Client: The target is a CHAD domain-containing protein from Chloroflexota: MTEGTPMQSQHPTQLETVSRCLHHLIDLRAALAPFHITIHTLGERVQEPEGRRRLLTLWRLCQQRLDLLLDAAPRDRGWAVRLRLLRQEVEDNLLDEAYSPAALADLADGLDQACETLLLKVERDLREAVAEWKGKTTER

The starting minibinder is: SGLTRRQRRLLASLLRTLALSDSPRMQEVYRDLLEIFRRFDDDDDDDDDDDDDDDDDDDDDGYSPPQRALLRLADRLEAAVEDSAAARAR

In silico complex, binder last:
């Protein structure tokens, strides 16, 4: 029998969770933009040591933001699993000296698209949570 | 019944996030947040809603006028939270 003393509000509300998720997603997309652009701008030069070092530097910034996003978000299996898989594929390709520039560009495109899809979901969740908050405030 | 300190921090954080995102899909969210702010800004005596919508003409901060307005609201909310905390500590 579980008794009635509920735990206090140490758990983040849905609104707080979605807000942190959106914040980290925006930071991630800002970090991804130069990474994504650099891959396409370098073309074949991503295989050169200087290009590779530049991409690794940009990727570590993206990795930091992705870690923050995945830690802050609800453990939704669908999008979180996809982002973790894409992270692993990018890392594998950056560490493999024989990687294809086209394959890396495709992965960067895919990561950008996955982040855009997630943004739409997070924005929808935020709209719903804020509307609920507004409704509660109008009732007292 | 005003916003709690936690709710004020959340509202300020949301306003900053919306200012940075500049997403057209978030206009409804922005309006709902402003409504919450007005309902819970228990300065019911909000004395100076005079706005200087053309207050600063600097051109190097990279923000549009609407983004700056959101950031100023977030700053005001955080300042109120800090003032409240200082008053309680005394």
């Amino acid at each position: 029998m579980t008794e009635g003393t509920p735990m206090q509000s140490q758990h983040p509300t849905q609104l707080e969770t979605v807000s942190r998720c959106l914040h980290h997603l925006i930071d991630l997309r800002a970090a991804l933009a130069p990474f994504h652009i650099t891959i396409h701008t370098l073309g074949e030069r991503v295989q050169e040591p200087e290009g590779r070092r530049r991409l690794l530097t940009l990727w570590r910034l993206c990795q930091q933001r992705l870690d923050l996003l995945l830690d802050a978000a609800p453990r939704d299996r669908g999008w979180a699993v996809r982002l973790r898989l894409l992270r692993q594929e990018v890392e594998d390709n950056l560490l493999d000296e024989a990687y294809s520039p086209a394959a890396l560009a495709d992965l960067a495109d895919g990561l950008d698209q996955a982040c855009e899809t997630l943004l739409l979901k997070v924005e929808r969740d935020l709209r719903e949570a804020v509307a609920e908050w507004k409704g509660k405030t109008t009732e007292r | 019944s005003g916003l709690t300190r936690r709710q004020r921090r959340l509202l300020a954080s949301l306003l900053r996030t919306l200012a940075l995102s500049d997403s057209p899909r978030m206009q409804e969210v922005y309006r709902d947040l402003l409504e919450i702010f007005r309902r819970f800004d228990d300065d019911d005596d909000d004395d100076d809603d005079d706005d200087d919508d053309d207050d600063d003409d600097d051109d190097d901060d990279g923000y549009s006028p609407p983004q700056r307005a959101l950031l100023r609201l977030a700053d005001r909310l955080e300042a109120a939270v800090e003032d409240s905390a200082a008053a309680r500590a005394r």

Consultant: All structures and outcomes here are computed, not measured, so real binding may differ.

Client: Evaluate L18V and L20R, at binder helix 1 positions lacking steady target contact: better predicted binder, worse, or equivalent?

Consultant: Better, by prediction, so this becomes the working design. Val18 makes no steady contact, but Arg20 touches the target's Ile26 and forms a salt bridge with its Asp27, plausibly extending the interface.

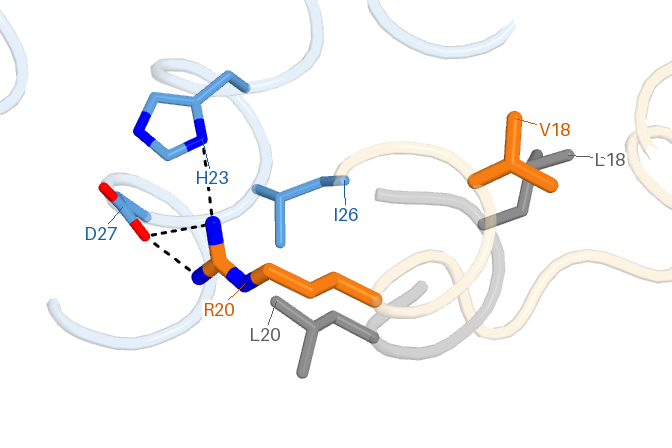
L20R and L18V near target Ile26 and Asp27, with old side chains gray, new ones orange and target residues blue. Each close-up shows one of several predicted models, with close polar atoms joined by dashes; the discussion ignores those that don't recur across predictions.

Client: Binder Arg5 has no steady partner, Thr17 touches target Leu22, and Glu35, in helix 2, touches target Lys134. What are R5I, T17N and E35D likely to do to binding?

Consultant: They're expected to enhance it; all three stay. Asn17 hydrogen-bonds to target Ser19, backbone included, and rests against Leu22, His23 and Ile26. Asp35 adds a salt bridge to Lys134, while Ile5 stays unpartnered. Either polar gain could explain the improvement.

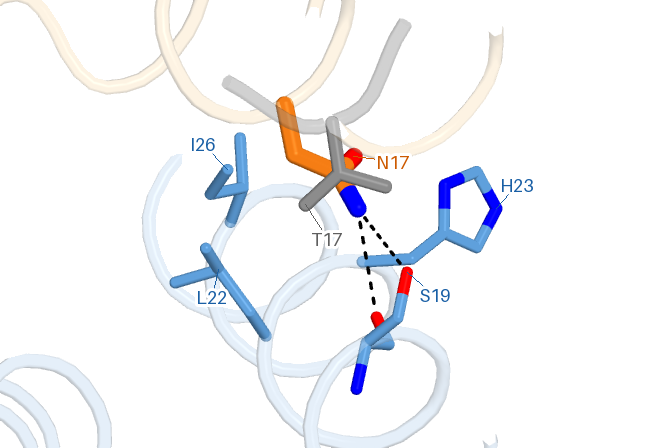
T17N with target Ser19, Leu22, His23 and Ile26.

Client: Would L10H, M26K, E28A and V29W be predicted to bind less well than the working design? On the target, Leu10 touches Leu15 and Glu16, loop residue Met26 touches Glu123 and Leu126, Glu28 touches Arg127, and Val29 touches Leu126 and Arg127.

Consultant: Yes, far less well in the prediction, with no reliable placement. Tryptophan may be too bulky, or histidine and lysine too polar.

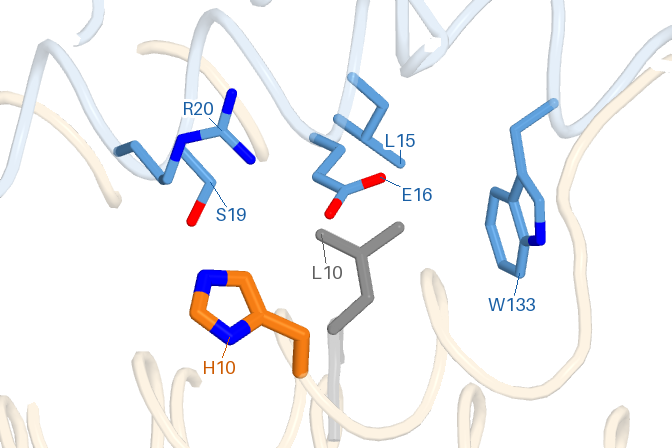
L10H near target Leu15 and Glu16.

Client: Evaluate R20M, S21V, D51E and P66Q: better, worse, or equivalent? Arg20 contacts target Ile26 and Asp27, Ser21 grazes Ile26, and binder Asp51 (loop) and Pro66 (helix 3) lack steady contacts.

Consultant: A better predicted binder, and all four carry forward. Met20 keeps Ile26 without the salt bridge, and Val21 reaches target Ile26 and Leu119. The other two remain unpartnered, and binder Glu28 leaves Arg127. Covering this hydrophobic patch may outweigh the losses.

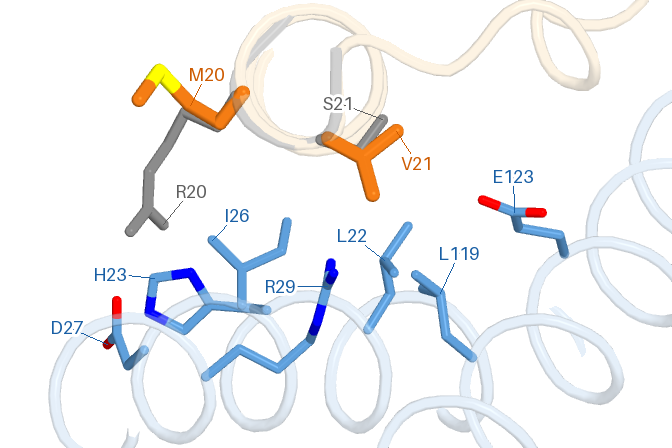
R20M and S21V near target Ile26, Asp27 and Leu119.

Client: What are N17S, M20Q, V21S and D43E likely to do? Asn17 bonds to target Ser19, Met20 and Val21 cover that patch, and binder loop residue Asp43 has no steady partner.

Consultant: They're predicted to diminish binding greatly, leaving the pose uncertain. Serine may not reach as asparagine does, and polar side chains probably suit the patch poorly.

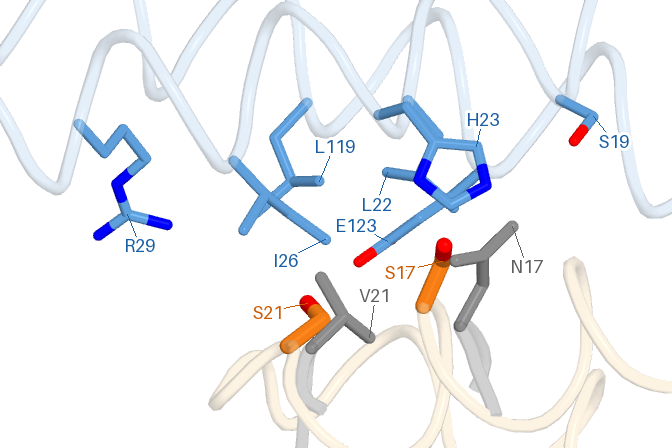
N17S and V21S near target Ser19, Ile26 and Leu119.

Client: Would M20P, F37L and R39E be expected to bind less well? Met20 touches target Ile26, Phe37 has no steady contact, and Arg39 hydrogen-bonds to target Thr137's backbone.

Consultant: Yes, far less well, as modelled. Pro20 only brushes Ile26, Leu37 remains unpartnered, and Glu39 shifts to target Thr138. Binder Asn17 loses Leu22 and Ile26, and Val21 loses Leu119, suggesting that proline distorts helix 1.

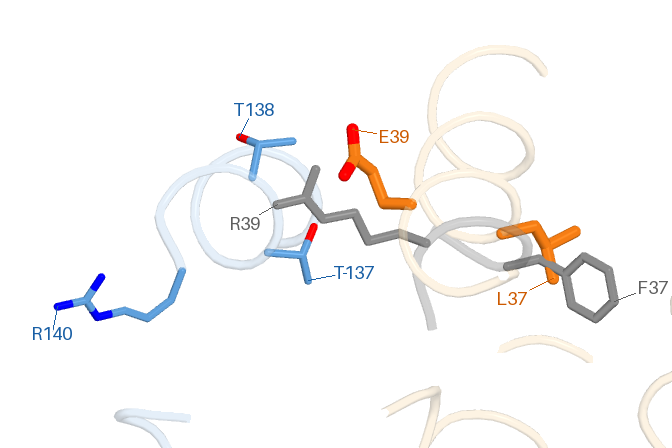
R39E and F37L with target Thr137, Thr138 and Arg140.

Client: Leu14 sits against target Leu15, Ser19 and Leu126, one turn from binder Asn17 and its Ser19 bonds. Evaluate L14N with N17Q: better, worse, or equivalent?

Consultant: Much worse by prediction, without a dependable pose. Asn14 puts a polar group beside leucines, and glutamine's extra carbon may misplace the hydrogen-bonding amide.

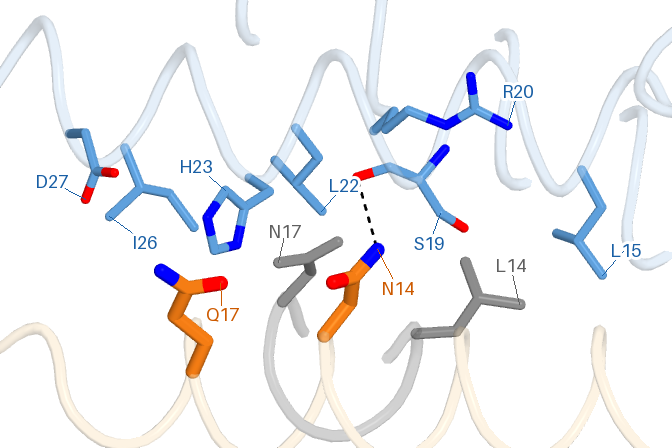
L14N and N17Q near target Leu15, Ser19 and Leu22.

Client: What are L10I and D32E likely to do? Leu10 lies against target Leu15 and Glu16, and Asp32, in helix 2, forms a salt bridge with target Lys134.

Consultant: Predicted binding falls sharply, and the placement is unreliable. Both substitutions conserve chemistry, so branching or length may matter, though this round can't separate them.

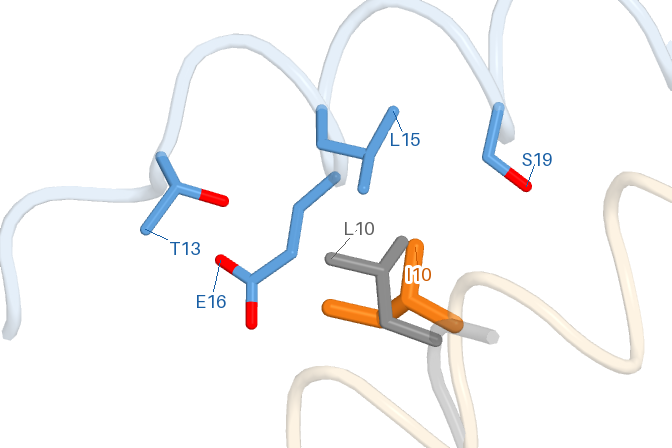
L10I near target Leu15 and Glu16.

Client: Would R6Q, M20Y and V29A be predicted to bind less well? Arg6, in helix 1, pairs with target Glu16 and bonds to the Ser9 and His11 backbone. Met20 touches target Ile26, and Val29 target Leu126 and Arg127.

Consultant: Yes, far weaker binding is expected, and no trustworthy pose emerges. Glutamine removes a charge, alanine may leave a gap, and tyrosine may crowd Ile26.

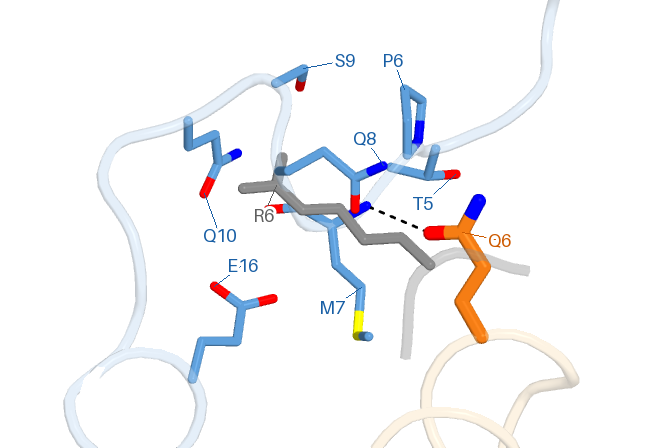
R6Q near target Ser9 and Glu16.

Client: Evaluate R6L, R25M and F40R: better, worse, or equivalent? Arg6 pairs with target Glu16, loop residue Arg25 pairs with target Glu123 and touches Leu120, and Phe40, in helix 2, meets target Thr137.

Consultant: A far worse predicted binder, with uncertain contacts. Removing two arginines that face acidic residues is a plausible cause.

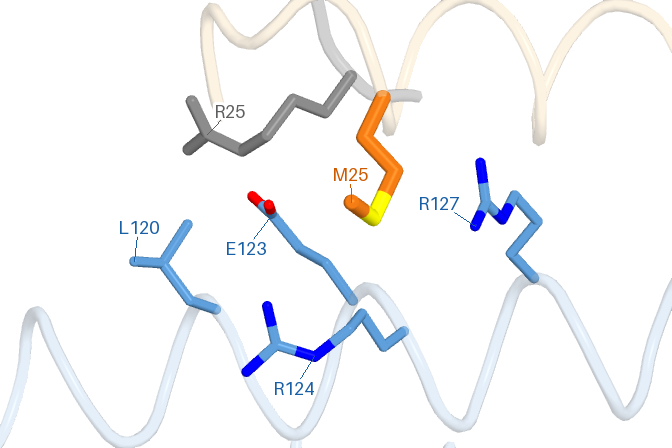
R25M near target Leu120 and Glu123.

Client: What are L10R, L11Q and F40R likely to do? Leu10 touches target Leu15 and Glu16, Leu11 grazes target Trp133, and Phe40 meets target Thr137.

Consultant: They're expected to diminish binding greatly. Arg10 forms a salt bridge with Glu16 but leaves Leu15, and binder Arg6 loses its own bridge. Gln11 and Arg40 only skim Trp133. Binder Val21, Leu33 and Phe37 gain contacts while Leu14 and Asn17 lose some, apparently a poor trade.

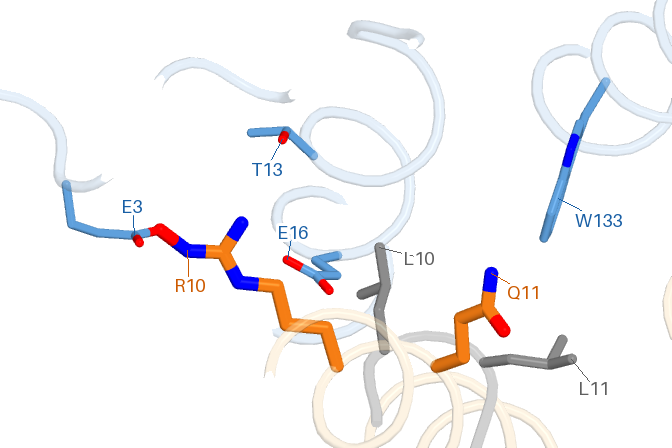
L10R and L11Q near target Glu16 and Trp133, with the old binder laid onto the new pose.

Client: Would L10K with R25Y be expected to bind less well? They replace the leucine on target Leu15 and Glu16, and the arginine on target Leu120 and Glu123.

Consultant: Yes, much less well by prediction, with no clear placement. Lysine probably packs less snugly than leucine, and tyrosine cannot replace the salt bridge.

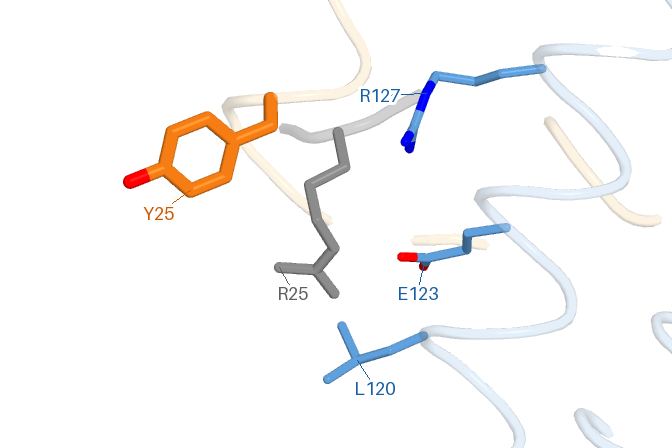
R25Y near target Leu120 and Glu123, with the variant laid onto the earlier pose.

Client: Evaluate V29F, L33Q, I36M and F40H along helix 2: better, worse, or equivalent? Their target partners are, respectively, Leu126 and Arg127; Val130; Trp133 and Lys134; and Thr137.

Consultant: Far worse, as computed, and the pose is doubtful. Phenylalanine may overfill its site, while glutamine and histidine make a hydrophobic face more polar.

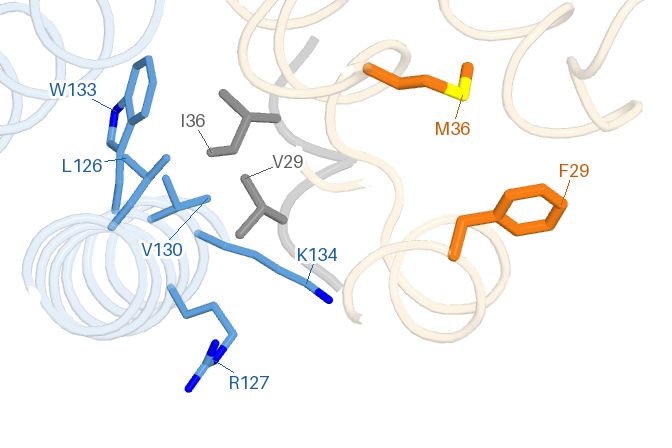
V29F and I36M near target Leu126, Val130 and Trp133, with the variant laid onto the earlier pose.

Client: What are L14I, F37Y and D43E likely to do? Leu14 touches target Leu15, Ser19 and Leu126; binder Phe37 and Asp43 lack steady partners.

Consultant: They're predicted to enhance binding, and all join the working design. Ile14 keeps both leucines but drops Ser19, while Tyr37 and Glu43 remain unpartnered. The contacts don't explain the gain.

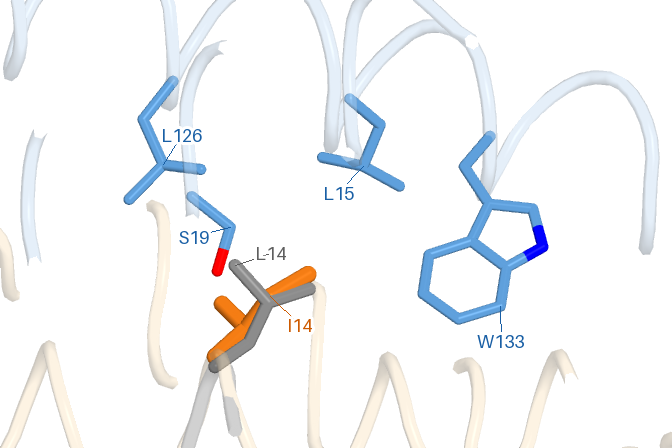
L14I with target Leu15, Ser19 and Leu126.

Client: Would I14L, N17T, M20L and V21S be predicted to bind less well? Ile14 touches target Leu15 and Leu126, Asn17 bonds to target Ser19, and Met20 and Val21 cover the target's Ile26 patch.

Consultant: Yes, less well, as modelled. Leu14 regains Ser19, but Thr17 keeps only target Leu22, Leu20 disengages, and Ser21 loses target Leu119. Lost hydrogen bonds and packing probably share the blame.

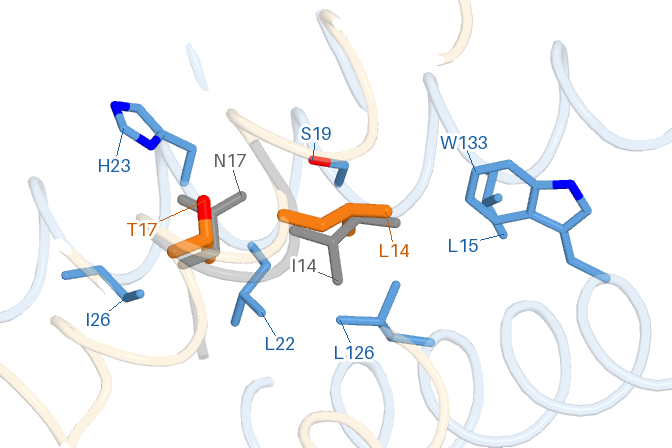
N17T and I14L near target Leu15, Ser19 and Leu22.

Client: Evaluate V18A, V29L, D35T and I36M: better, worse, or equivalent? On the target, Val18 grazes Leu126; Val29 touches Leu126, Arg127 and Val130; Asp35 pairs with Lys134; and Ile36 meets Trp133 and Lys134.

Consultant: Much worse in the prediction, with no credible pose. Threonine forfeits a salt bridge, and the reshaped hydrophobic side chains may fit poorly.

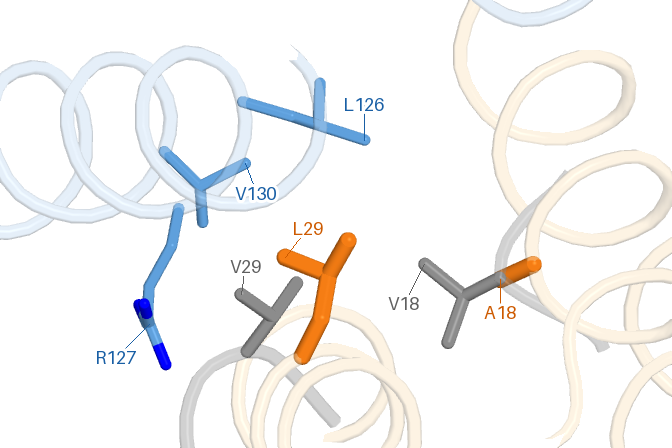
V29L and V18A near target Leu126, Arg127 and Val130.

Client: Which design is best overall?

Consultant: The round 14 design, confidently placed and predicted to bind far better than the start. It carries R5I, L14I, T17N, L18V, L20M, S21V, E35D, F37Y, D43E, D51E and P66Q: SGLTIRQRRLLASILRNVAMVDSPRMQEVYRDLLDIYRRFDDEDDDDDDDEDDDDDDDDDDGYSPQQRALLRLADRLEAAVEDSAAARAR

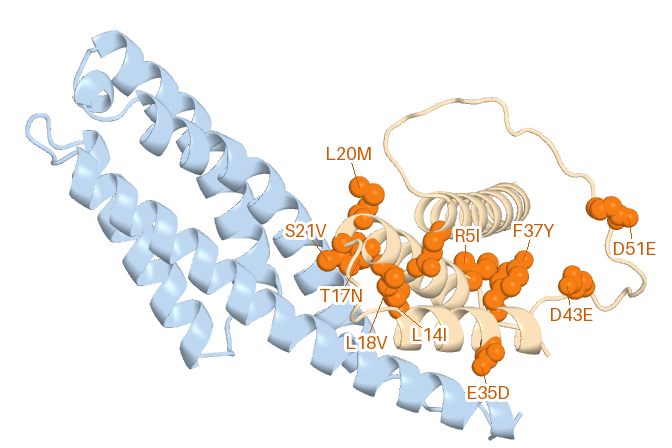
The final complex, with the target pale blue, the binder pale orange and changed side chains as orange spheres.

Client: What does this target want from a binder?

Consultant: The predictions favor two helices with closely fitted hydrophobic side chains. In helix 1, Leu10 and Ile14 cover target Leu15, Met20 and Val21 cover the target's Ile26 and Leu119 patch, and Asn17 offers a short amide to target Ser19. In helix 2, Val29, Leu33, Ile36 and Phe40 follow the target from Leu126 to Thr137.

They also favor complementary charges: binder Arg6 and Arg25 facing target Glu16 and Glu123, and binder Asp32 and Asp35 facing target Lys134.

Because substitutions come in groups, individual preferences are inferences. Still, the predictions favor keeping those charges and avoiding polar residues at binder positions 10, 14, 21 and 33, proline at 20, and anything larger or smaller than valine at 29.